User: What is the target, and where does the binder sit?

Model: It is the bacterial metallopeptidase ImmA. The site spans a helical face and neighbouring strands, with hydrophobic patches bordered by charged residues. Nothing here is measured in a lab: the structures and the effect of each mutation are computer predictions.

User: The target is MWIDEVVTGLLDLYATKDVYELYEALEISIVYLEEDSILLQGHDALYNRNYLDREVVFLRGGLSLEYERFILAHELGHALLHTHLVSNTFHSLTNLDKLEKQASYFAVRLLDVKLDSIALEGFTIEQIASTLELPMECLEIIREMEEGYGLNP

The starting design, a 69-residue minibinder, is QLSPGEQAFARIRRKARRRRRRRGSRSSVTRVESTIQPVGPNELLFTYTLYDEDGDPYKFKILVNLNPQ

Computed backbone of the complex, before any changes:
């Protein structure tokens, strides 16, 4: 998977997969907003790149640490994988489902999300998401990867 | 033509080279200022001014459309 190679390349270049360390190393600013901020329009975060090629992620306050880490990793995926498409207007793109899935896949690989299929047998996606403090879209991506690679029994 | 992975790697390498050329400069935000300006009947322009370690400002302008339909 080409996204796996991007994650490996980050580790090779910066010697870390810690999302906060990568934001600092890549010079992407984080600005925390109030939970009901109109800027976010109900989303958990908003990525923006300005005229100086400087980058910011506006992040909803009040998220759990694990959820916040996933959201930041997801936005980092957009910053690195979708550089020519992720600007002030990325939420108006016509193929957003594919781009969102790629960013979530990047986040899963960066954070080393591990699912023990035996321990999770019989759990619903909602139960797994609640237990791991991850968005359901993350788990859907993991399921699709397992089916596509023939790794899922 | 560059594959998506090659494009991502090229960007990552450019950022690493750019960072090394900036002597100790990082995008650490020391201060944030914001303004909201009505610019149309259902449009707000958010302007965020962030300040780096050297006190240099850089701005992000985000247009928000309040008409969700």
């Amino acid at each position: 998977m080409w996204i796996d190679e991007v994650v490996t390349g980050l580790l090779d270049l910066y010697a870390t997969k810690d999302v906060y360390e990568l934001y600092e190393a890549l010079e992407i600013s984080i600005v925390y907003l109030e939970e009901d901020s109109i800027l976010l329009q109900g989303h958990d975060a908003l990525y923006n790149r300005n005229y100086l090629d400087r980058e910011v992620v506006f992040l909803r306050g009040g998220l759990s640490l694990e959820y916040e880490r996933f959201i930041l990793a997801h936005e980092l995926g957009h910053a690195l994988l979708h550089t020519h498409l992720v600007s002030n207007t990325f939420h108006s793109l016509t193929n957003l489902d594919k781009l969102e899935k790629q960013a979530s896949y990047f986040a899963v690989r960066l954070l080393d999300v591990k699912l023990d299929s035996i321990a999770l047998e019989g759990f619903t996606i909602e139960q797994i998401a609640s237990t791991l403090e991850l968005p359901m879209e993350c788990l859907e991506i993991i399921r699709e990867m397992e089916e596509g690679y023939g790794l899922n029994p | 033509q560059l594959s998506p992975g090659e494009q991502a790697f090229a960007r990552i390498r450019r950022k690493a080279r750019r960072r090394r050329r900036r002597r100790g400069s990082r995008s650490s935000v020391t201060r944030v200022e914001s303004t909201i300006q009505p610019v149309g009947p259902n449009e707000l322009l958010f302007t965020y001014t962030l300040y780096d370690e050297d006190g240099d400002p850089y701005k992000f302008k985000i247009l928000v459309n309040l008409n969700p339909q």

The mutations are all in the binder. Take lysine 15 to glutamate with phenylalanine 60 to arginine. Lys15, in the first helix, pairs with target Glu55 and hydrogen bonds to the target's Leu26 backbone. Phe60, in the third strand, lies against target Asn48 to Asn50 and Arg54 to Val56. Is that a gain, a loss or neutral?

Model: A large predicted loss, with no reliable placement of the binder. Glu15 would probably repel target Glu55, and Arg60 brings positive charge near target Arg54. Either could be responsible.

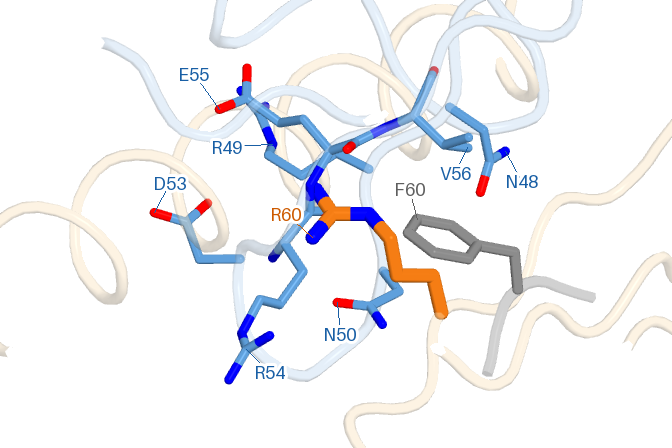
Phenylalanine 60 to arginine, laid onto the earlier pose near target Asn48, Arg54 and Val56, with the old side chain gray, the new orange and target residues blue. Throughout, dashed lines are the polar contacts of just the one model drawn; only those that persist from model to model count as bonds in the text.

User: Loop residue Arg22 forms a salt bridge with target Glu27, and Tyr48, in the second strand, rests on target Leu33, Leu39 and Phe58. Does arginine 22 to tyrosine with tyrosine 48 to histidine leave predicted binding intact?

Model: No, predicted binding falls sharply, and the complex becomes uncertain. Tyrosine cannot form the salt bridge, and the smaller, more polar histidine likely suits that hydrophobic patch poorly.

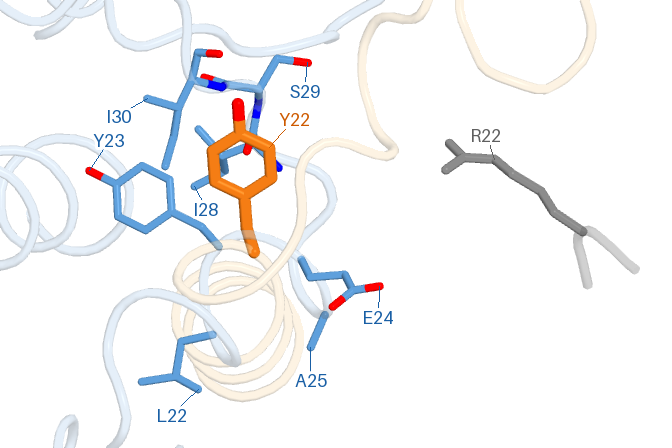
Arginine 22 to tyrosine, laid onto the earlier pose near target Tyr23, Glu24 and Ile28.

User: I'm considering ordering lysine 15 to arginine with alanine 16 to asparagine. Lys15 holds target Leu26 and Glu55, and Ala16 touches target Leu13. Better or worse?

Model: Neither, predicted binding is about the same, so the starting sequence remains the working design. Arg15 keeps the salt bridge and backbone hydrogen bond, suggesting either positive side chain serves. Asn16 hydrogen bonds to target Tyr14, while binder Arg11 loses target Glu55.

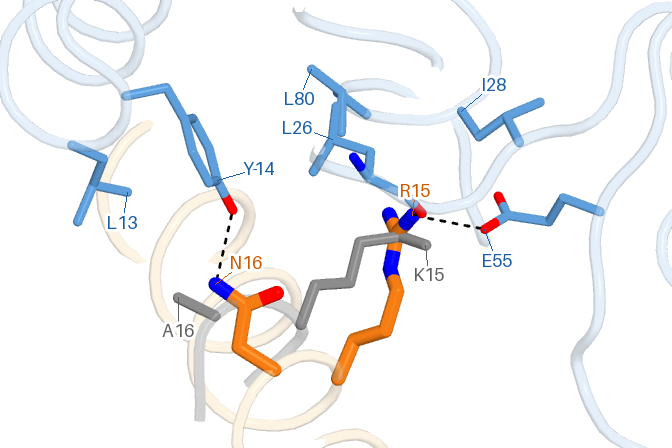
Lysine 15 to arginine and alanine 16 to asparagine, with target Leu13, Tyr14, Leu26 and Glu55.

User: How would you label alanine 8 to glycine with aspartate 52 to asparagine? Helical Ala8 sits on target Val6, and Asp52, in the second strand, pairs with target Arg54.

Model: A predicted loss. Gly8 only grazes target Leu80, Asn52 makes no lasting contact, and the binder shifts, giving up helix contacts with target Val6, Leu13 and Leu80. Glycine may loosen the helix, and the missing charge may matter too.

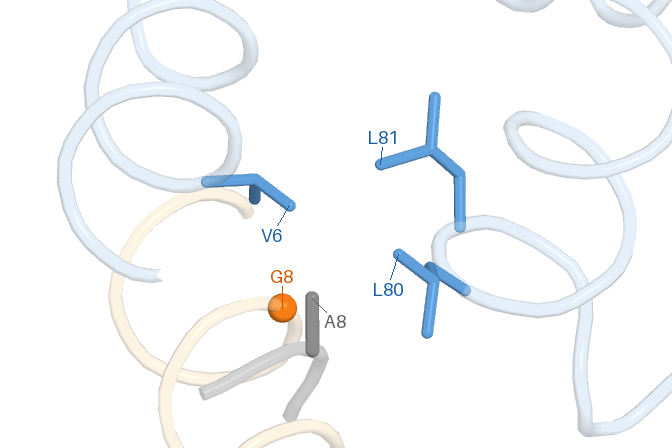
Alanine 8 to glycine, with target Val6, Leu80 and Leu81.

User: Is binding expected to survive aspartate 52 to glutamate with leucine 66 to phenylalanine? Asp52 has that bridge to target Arg54, and loop residue Leu66 just brushes target Ile38.

Model: Yes, it is predicted to be essentially untouched, and the working design stays. Glu52 keeps the bridge and Phe66 remains peripheral, which probably explains the tolerance.

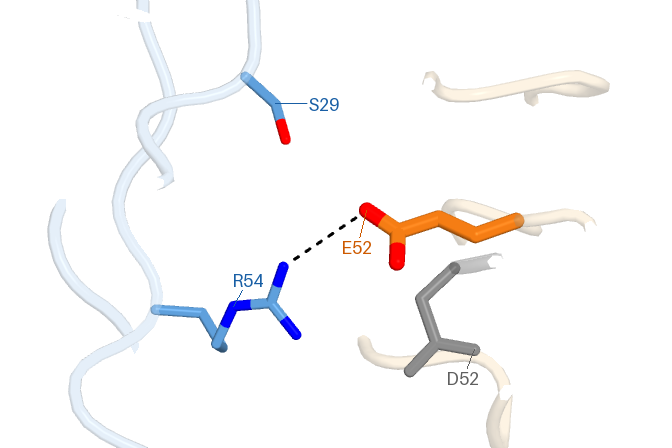
Aspartate 52 to glutamate, with target Ser29 and Arg54.

User: Is tyrosine 58 to alanine with leucine 63 to proline predicted to bind better or worse? Both are in the third strand. Tyr58 hydrogen bonds to target Ser29 and leans on target Arg54, while Leu63 has no stable contact.

Model: Better; predicted binding improves, and this becomes the working design. Ala58 still touches target Arg54, and Pro63 stays off the target. Binder Gln7 gains a hydrogen bond to target His84, and binder Leu50 reaches target Val56. Contacts at the mutated positions don't explain the gain.

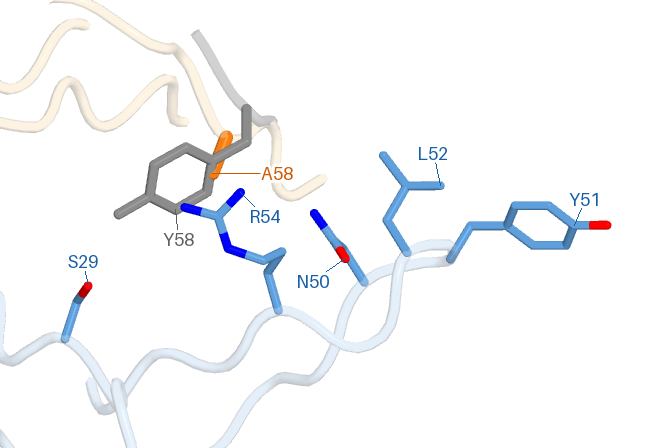
Tyrosine 58 to alanine, with target Ser29, Asn50 and Arg54.

User: Gain, loss or neutral for tyrosine 48 to aspartate with isoleucine 62 to methionine? Tyr48 covers target Leu33, Leu39 and Phe58, and Ile62, in the third strand, meets target Leu39, Asn48 and Phe58.

Model: A large predicted loss, leaving no dependable binding arrangement. Burying aspartate against hydrophobic residues is the likelier cause, consistent with the histidine mutant, though Met62 may contribute.

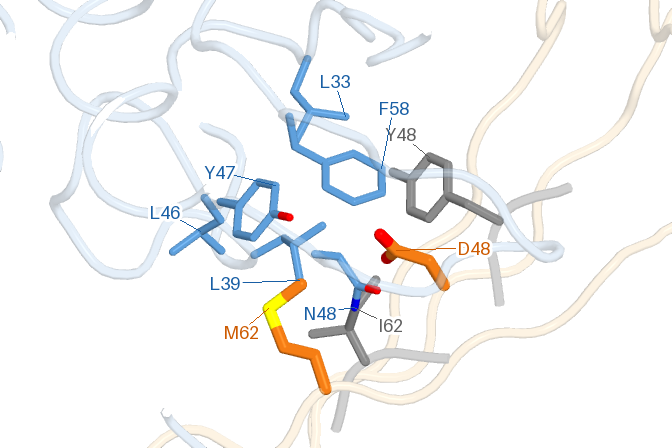
Tyrosine 48 to aspartate and isoleucine 62 to methionine, with target Leu33, Leu39 and Phe58.

User: Is modelled binding preserved by phenylalanine 60 to isoleucine with leucine 66 to phenylalanine? Phe60 spans target Asn48, Asn50 and Arg54 to Val56, and Leu66 skims target Ile38.

Model: No, predicted binding is badly impaired. Ile60 keeps most neighbours, trading target Glu55 for Phe58, and Phe66 has no steady partner. Binder Arg11 loses target Asp53. Since Phe66 is tolerated in the earlier mutant, suspicion falls on Ile60: this surface may need a flat ring.

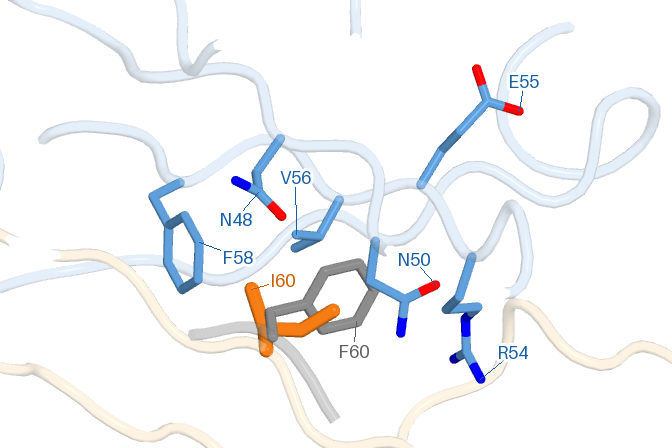
Phenylalanine 60 to isoleucine, with target Asn50, Arg54, Glu55, Val56 and Phe58.

User: Should I order phenylalanine 9 to methionine with phenylalanine 60 to tyrosine? Helical Phe9 lies on target Glu5, Val6 and Gly9, and Phe60 covers that same strand surface.

Model: It is predicted to bind better, and becomes the working design. Met9 keeps target Val6 and Gly9, while Tyr60 keeps target Asn50 and Arg54 to Val56. Binder Ala16 gains a backbone hydrogen bond with target Tyr14, though Gln7 loses its bond to target His84. Flexible methionine may fit the helical face more easily while tyrosine preserves the ring, but neither earns the credit alone.

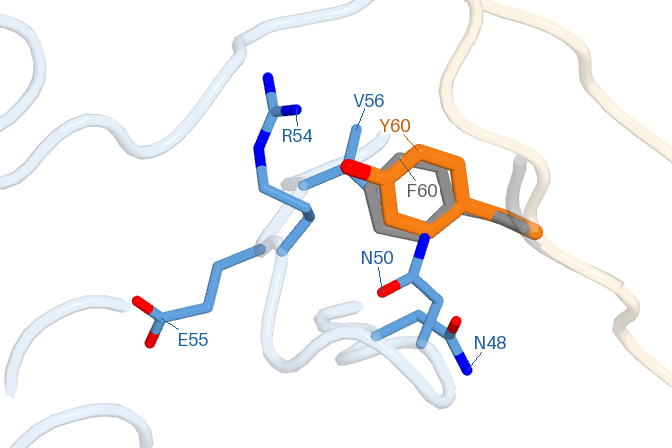
Phenylalanine 60 to tyrosine, with target Asn50, Arg54, Glu55 and Val56.

User: What label fits leucine 50 to lysine with valine 64 to alanine? Leu50, in the second strand, contacts target Val31 and Val56. Val64, in the third, contacts target Leu39 and Gln41.

Model: A large predicted loss, without a trustworthy pose. Lysine puts charge against two valines and alanine shortens a hydrophobic contact, so both plausibly hurt.

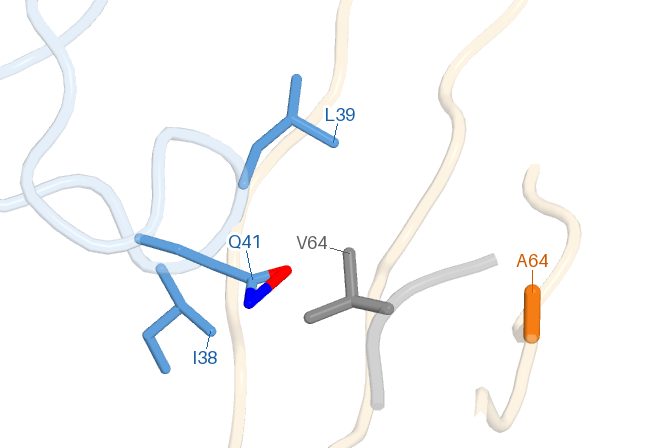
Valine 64 to alanine, laid onto the earlier pose near target Ile38, Leu39 and Gln41.

User: Does lysine 15 to leucine with asparagine 65 to glutamine leave computed binding intact? Lys15 engages target Leu26 and Glu55, and Asn65, in the third strand, hardly reaches target Gln41.

Model: No, predicted binding weakens. Leu15 still touches target Leu26 but loses the hydrogen bond and salt bridge, while Gln65 stays marginal. Together with the glutamate and arginine mutants, this suggests position 15 needs positive charge.

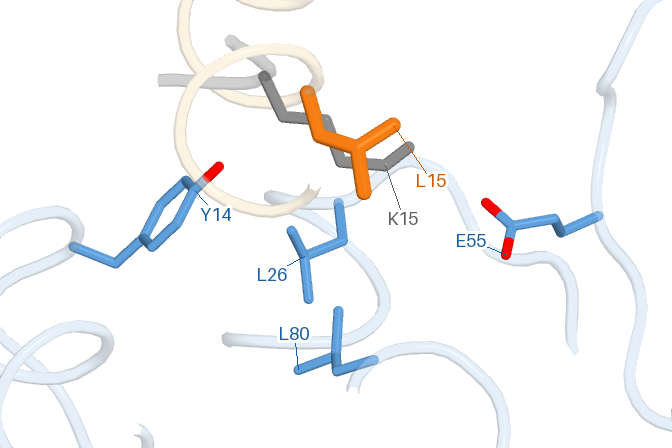
Lysine 15 to leucine, with target Tyr14, Leu26 and Glu55.

User: Is proline 4 to threonine with valine 64 to serine better or worse? Pro4, early in the helix, rests on target Trp2, and Val64 on target Leu39 and Gln41.

Model: Much worse; predicted binding drops, and no convincing complex emerges. Both mutants that shrink Val64 fare badly, hinting that its hydrophobic bulk matters, but losing proline's ring against tryptophan could also count.

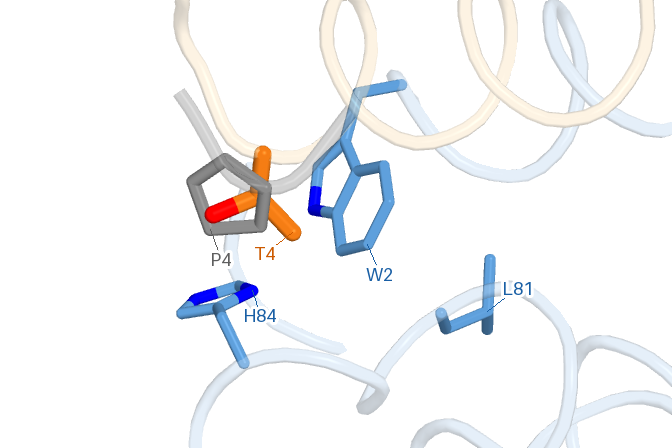
Proline 4 to threonine, with target Trp2, Leu81 and His84.

User: How do you classify alanine 58 to tyrosine with tyrosine 60 to phenylalanine? Ala58 touches target Arg54, and Tyr60 covers target Asn50 and Arg54 to Val56.

Model: Neutral in the predictions, so the working design keeps Ala58 and Tyr60. Tyr58 recovers its hydrogen bond to target Ser29, and Phe60 regains target Asn48 and Arg49. Undoing both costs nothing apparent, so the earlier gains may owe more to binder Pro63 and Met9, unless the two reversals offset each other.

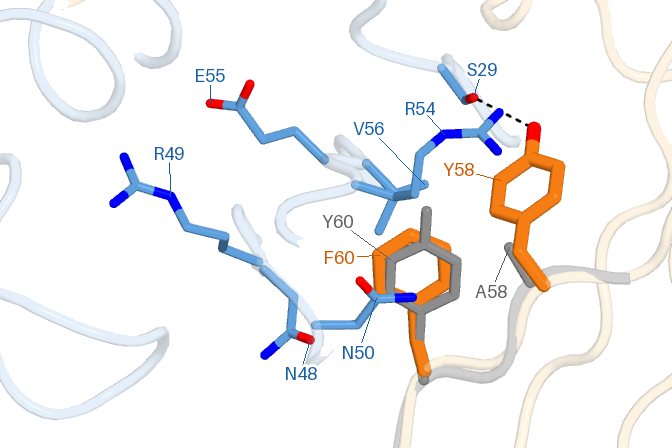
Alanine 58 to tyrosine and tyrosine 60 to phenylalanine, with target Ser29, Asn48, Arg54 and Val56.

User: Is binding expected to hold with alanine 8 to glutamine and leucine 50 to phenylalanine? Ala8 nestles against target Val6 and Leu81, and Leu50 against target Val31 and Val56.

Model: No, it is predicted to suffer greatly. Gln8 touches target Trp2 and Val6 and hydrogen bonds to the target's Leu80 backbone, but binder Arg11 loses its bridges to target Asp53 and Glu55. Phe50 loses target Val31. The larger side chains may disturb a close fit.

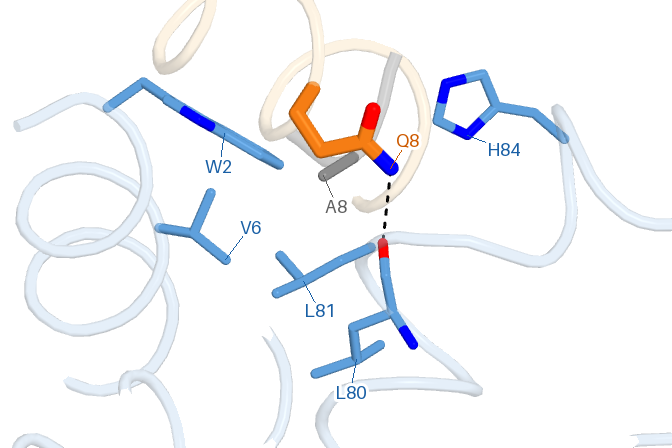
Alanine 8 to glutamine, with target Trp2, Val6, Leu80 and Leu81.

User: I'm weighing arginine 22 to glutamate with leucine 66 to alanine. Arg22 pairs with target Glu27, and Leu66 grazes target Ile38. Better or worse?

Model: Far worse in predicted binding. Glu22 finds no steady partner, Ala66 remains marginal, and the binder shifts, with its Arg11 losing target Asp53. Swapping attraction to target Glu27 for repulsion is the likely cause.

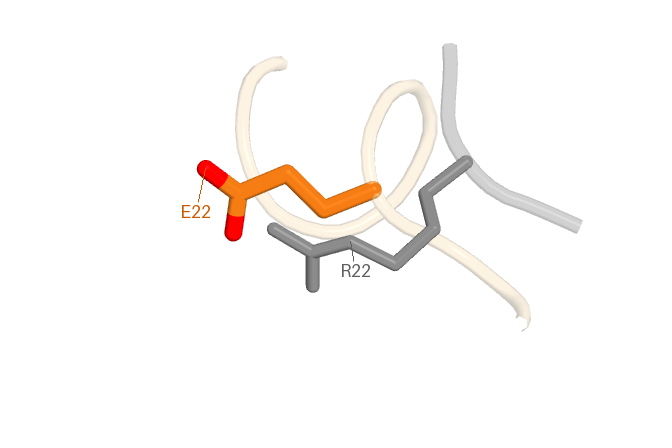
Arginine 22 to glutamate, with the old binder laid onto the new pose and no target residue close enough to draw.

User: Gain, loss or neutral for glutamine 7 to glutamate with serine 28 to arginine? Helical Gln7 only brushes target His84, and loop residue Ser28 has no lasting contact.

Model: A predicted gain, making this the working design. Glu7 lies against target His84 and hydrogen bonds to it, a good pairing for a carboxylate. Arg28 has no steady contact, but neighbouring Ser27 now touches target Ile28 and forms a backbone hydrogen bond with target Ser29. Either mutation could be helping.

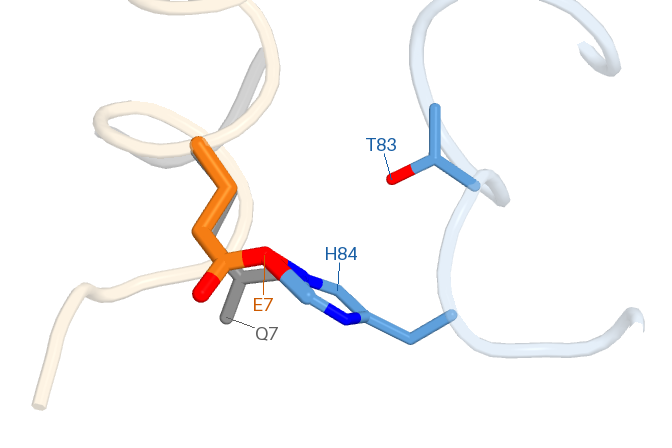
Glutamine 7 to glutamate, with target Thr83 and His84.

User: Which design is best overall?

Model: That one, carrying Glu7, Met9, Arg28, Ala58, Tyr60 and Pro63. It is predicted to bind far better than the start, with a confidently modelled interface. Its sequence is QLSPGEEAMARIRRKARRRRRRRGSRSRVTRVESTIQPVGPNELLFTYTLYDEDGDPAKYKIPVNLNPQ

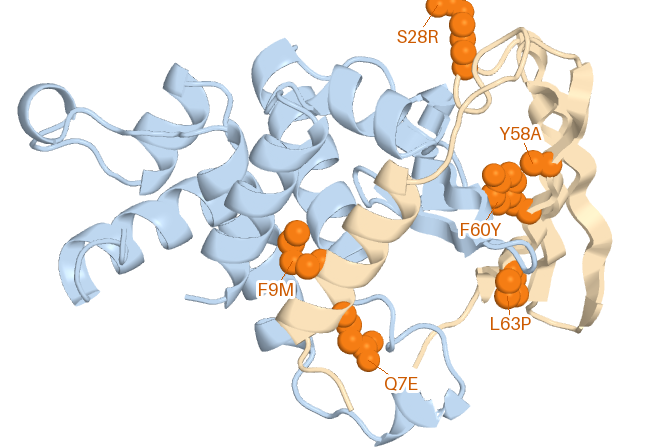
The whole final complex, with the target pale blue, the binder pale orange and side chains that differ from the start as orange spheres.

User: What does this target want from a binder?

Model: Because the mutations come in pairs, individual preferences are inferences. On the binder's strands, the predictions favor Tyr48, Leu50, Ile62 and Val64 covering target Val31, Leu33, Leu39, Val56 and Phe58, plus phenylalanine or tyrosine at 60. On its helix, they favor Pro4 against target Trp2, and small Ala8 with hydrophobic Met9 against target Val6.

Around that packing, they favor complementary charges: binder Arg11 by target Asp53 and Glu55, lysine or arginine at 15 by target Glu55, Arg22 by target Glu27, an acid at 52 near target Arg54, and perhaps Glu7 by target His84.

They disfavor charged or more polar replacements at binder positions 48 and 50, losing the ring at 60, shrinking 64, glycine or glutamine at 8, and removing the positive charge at 15 or 22.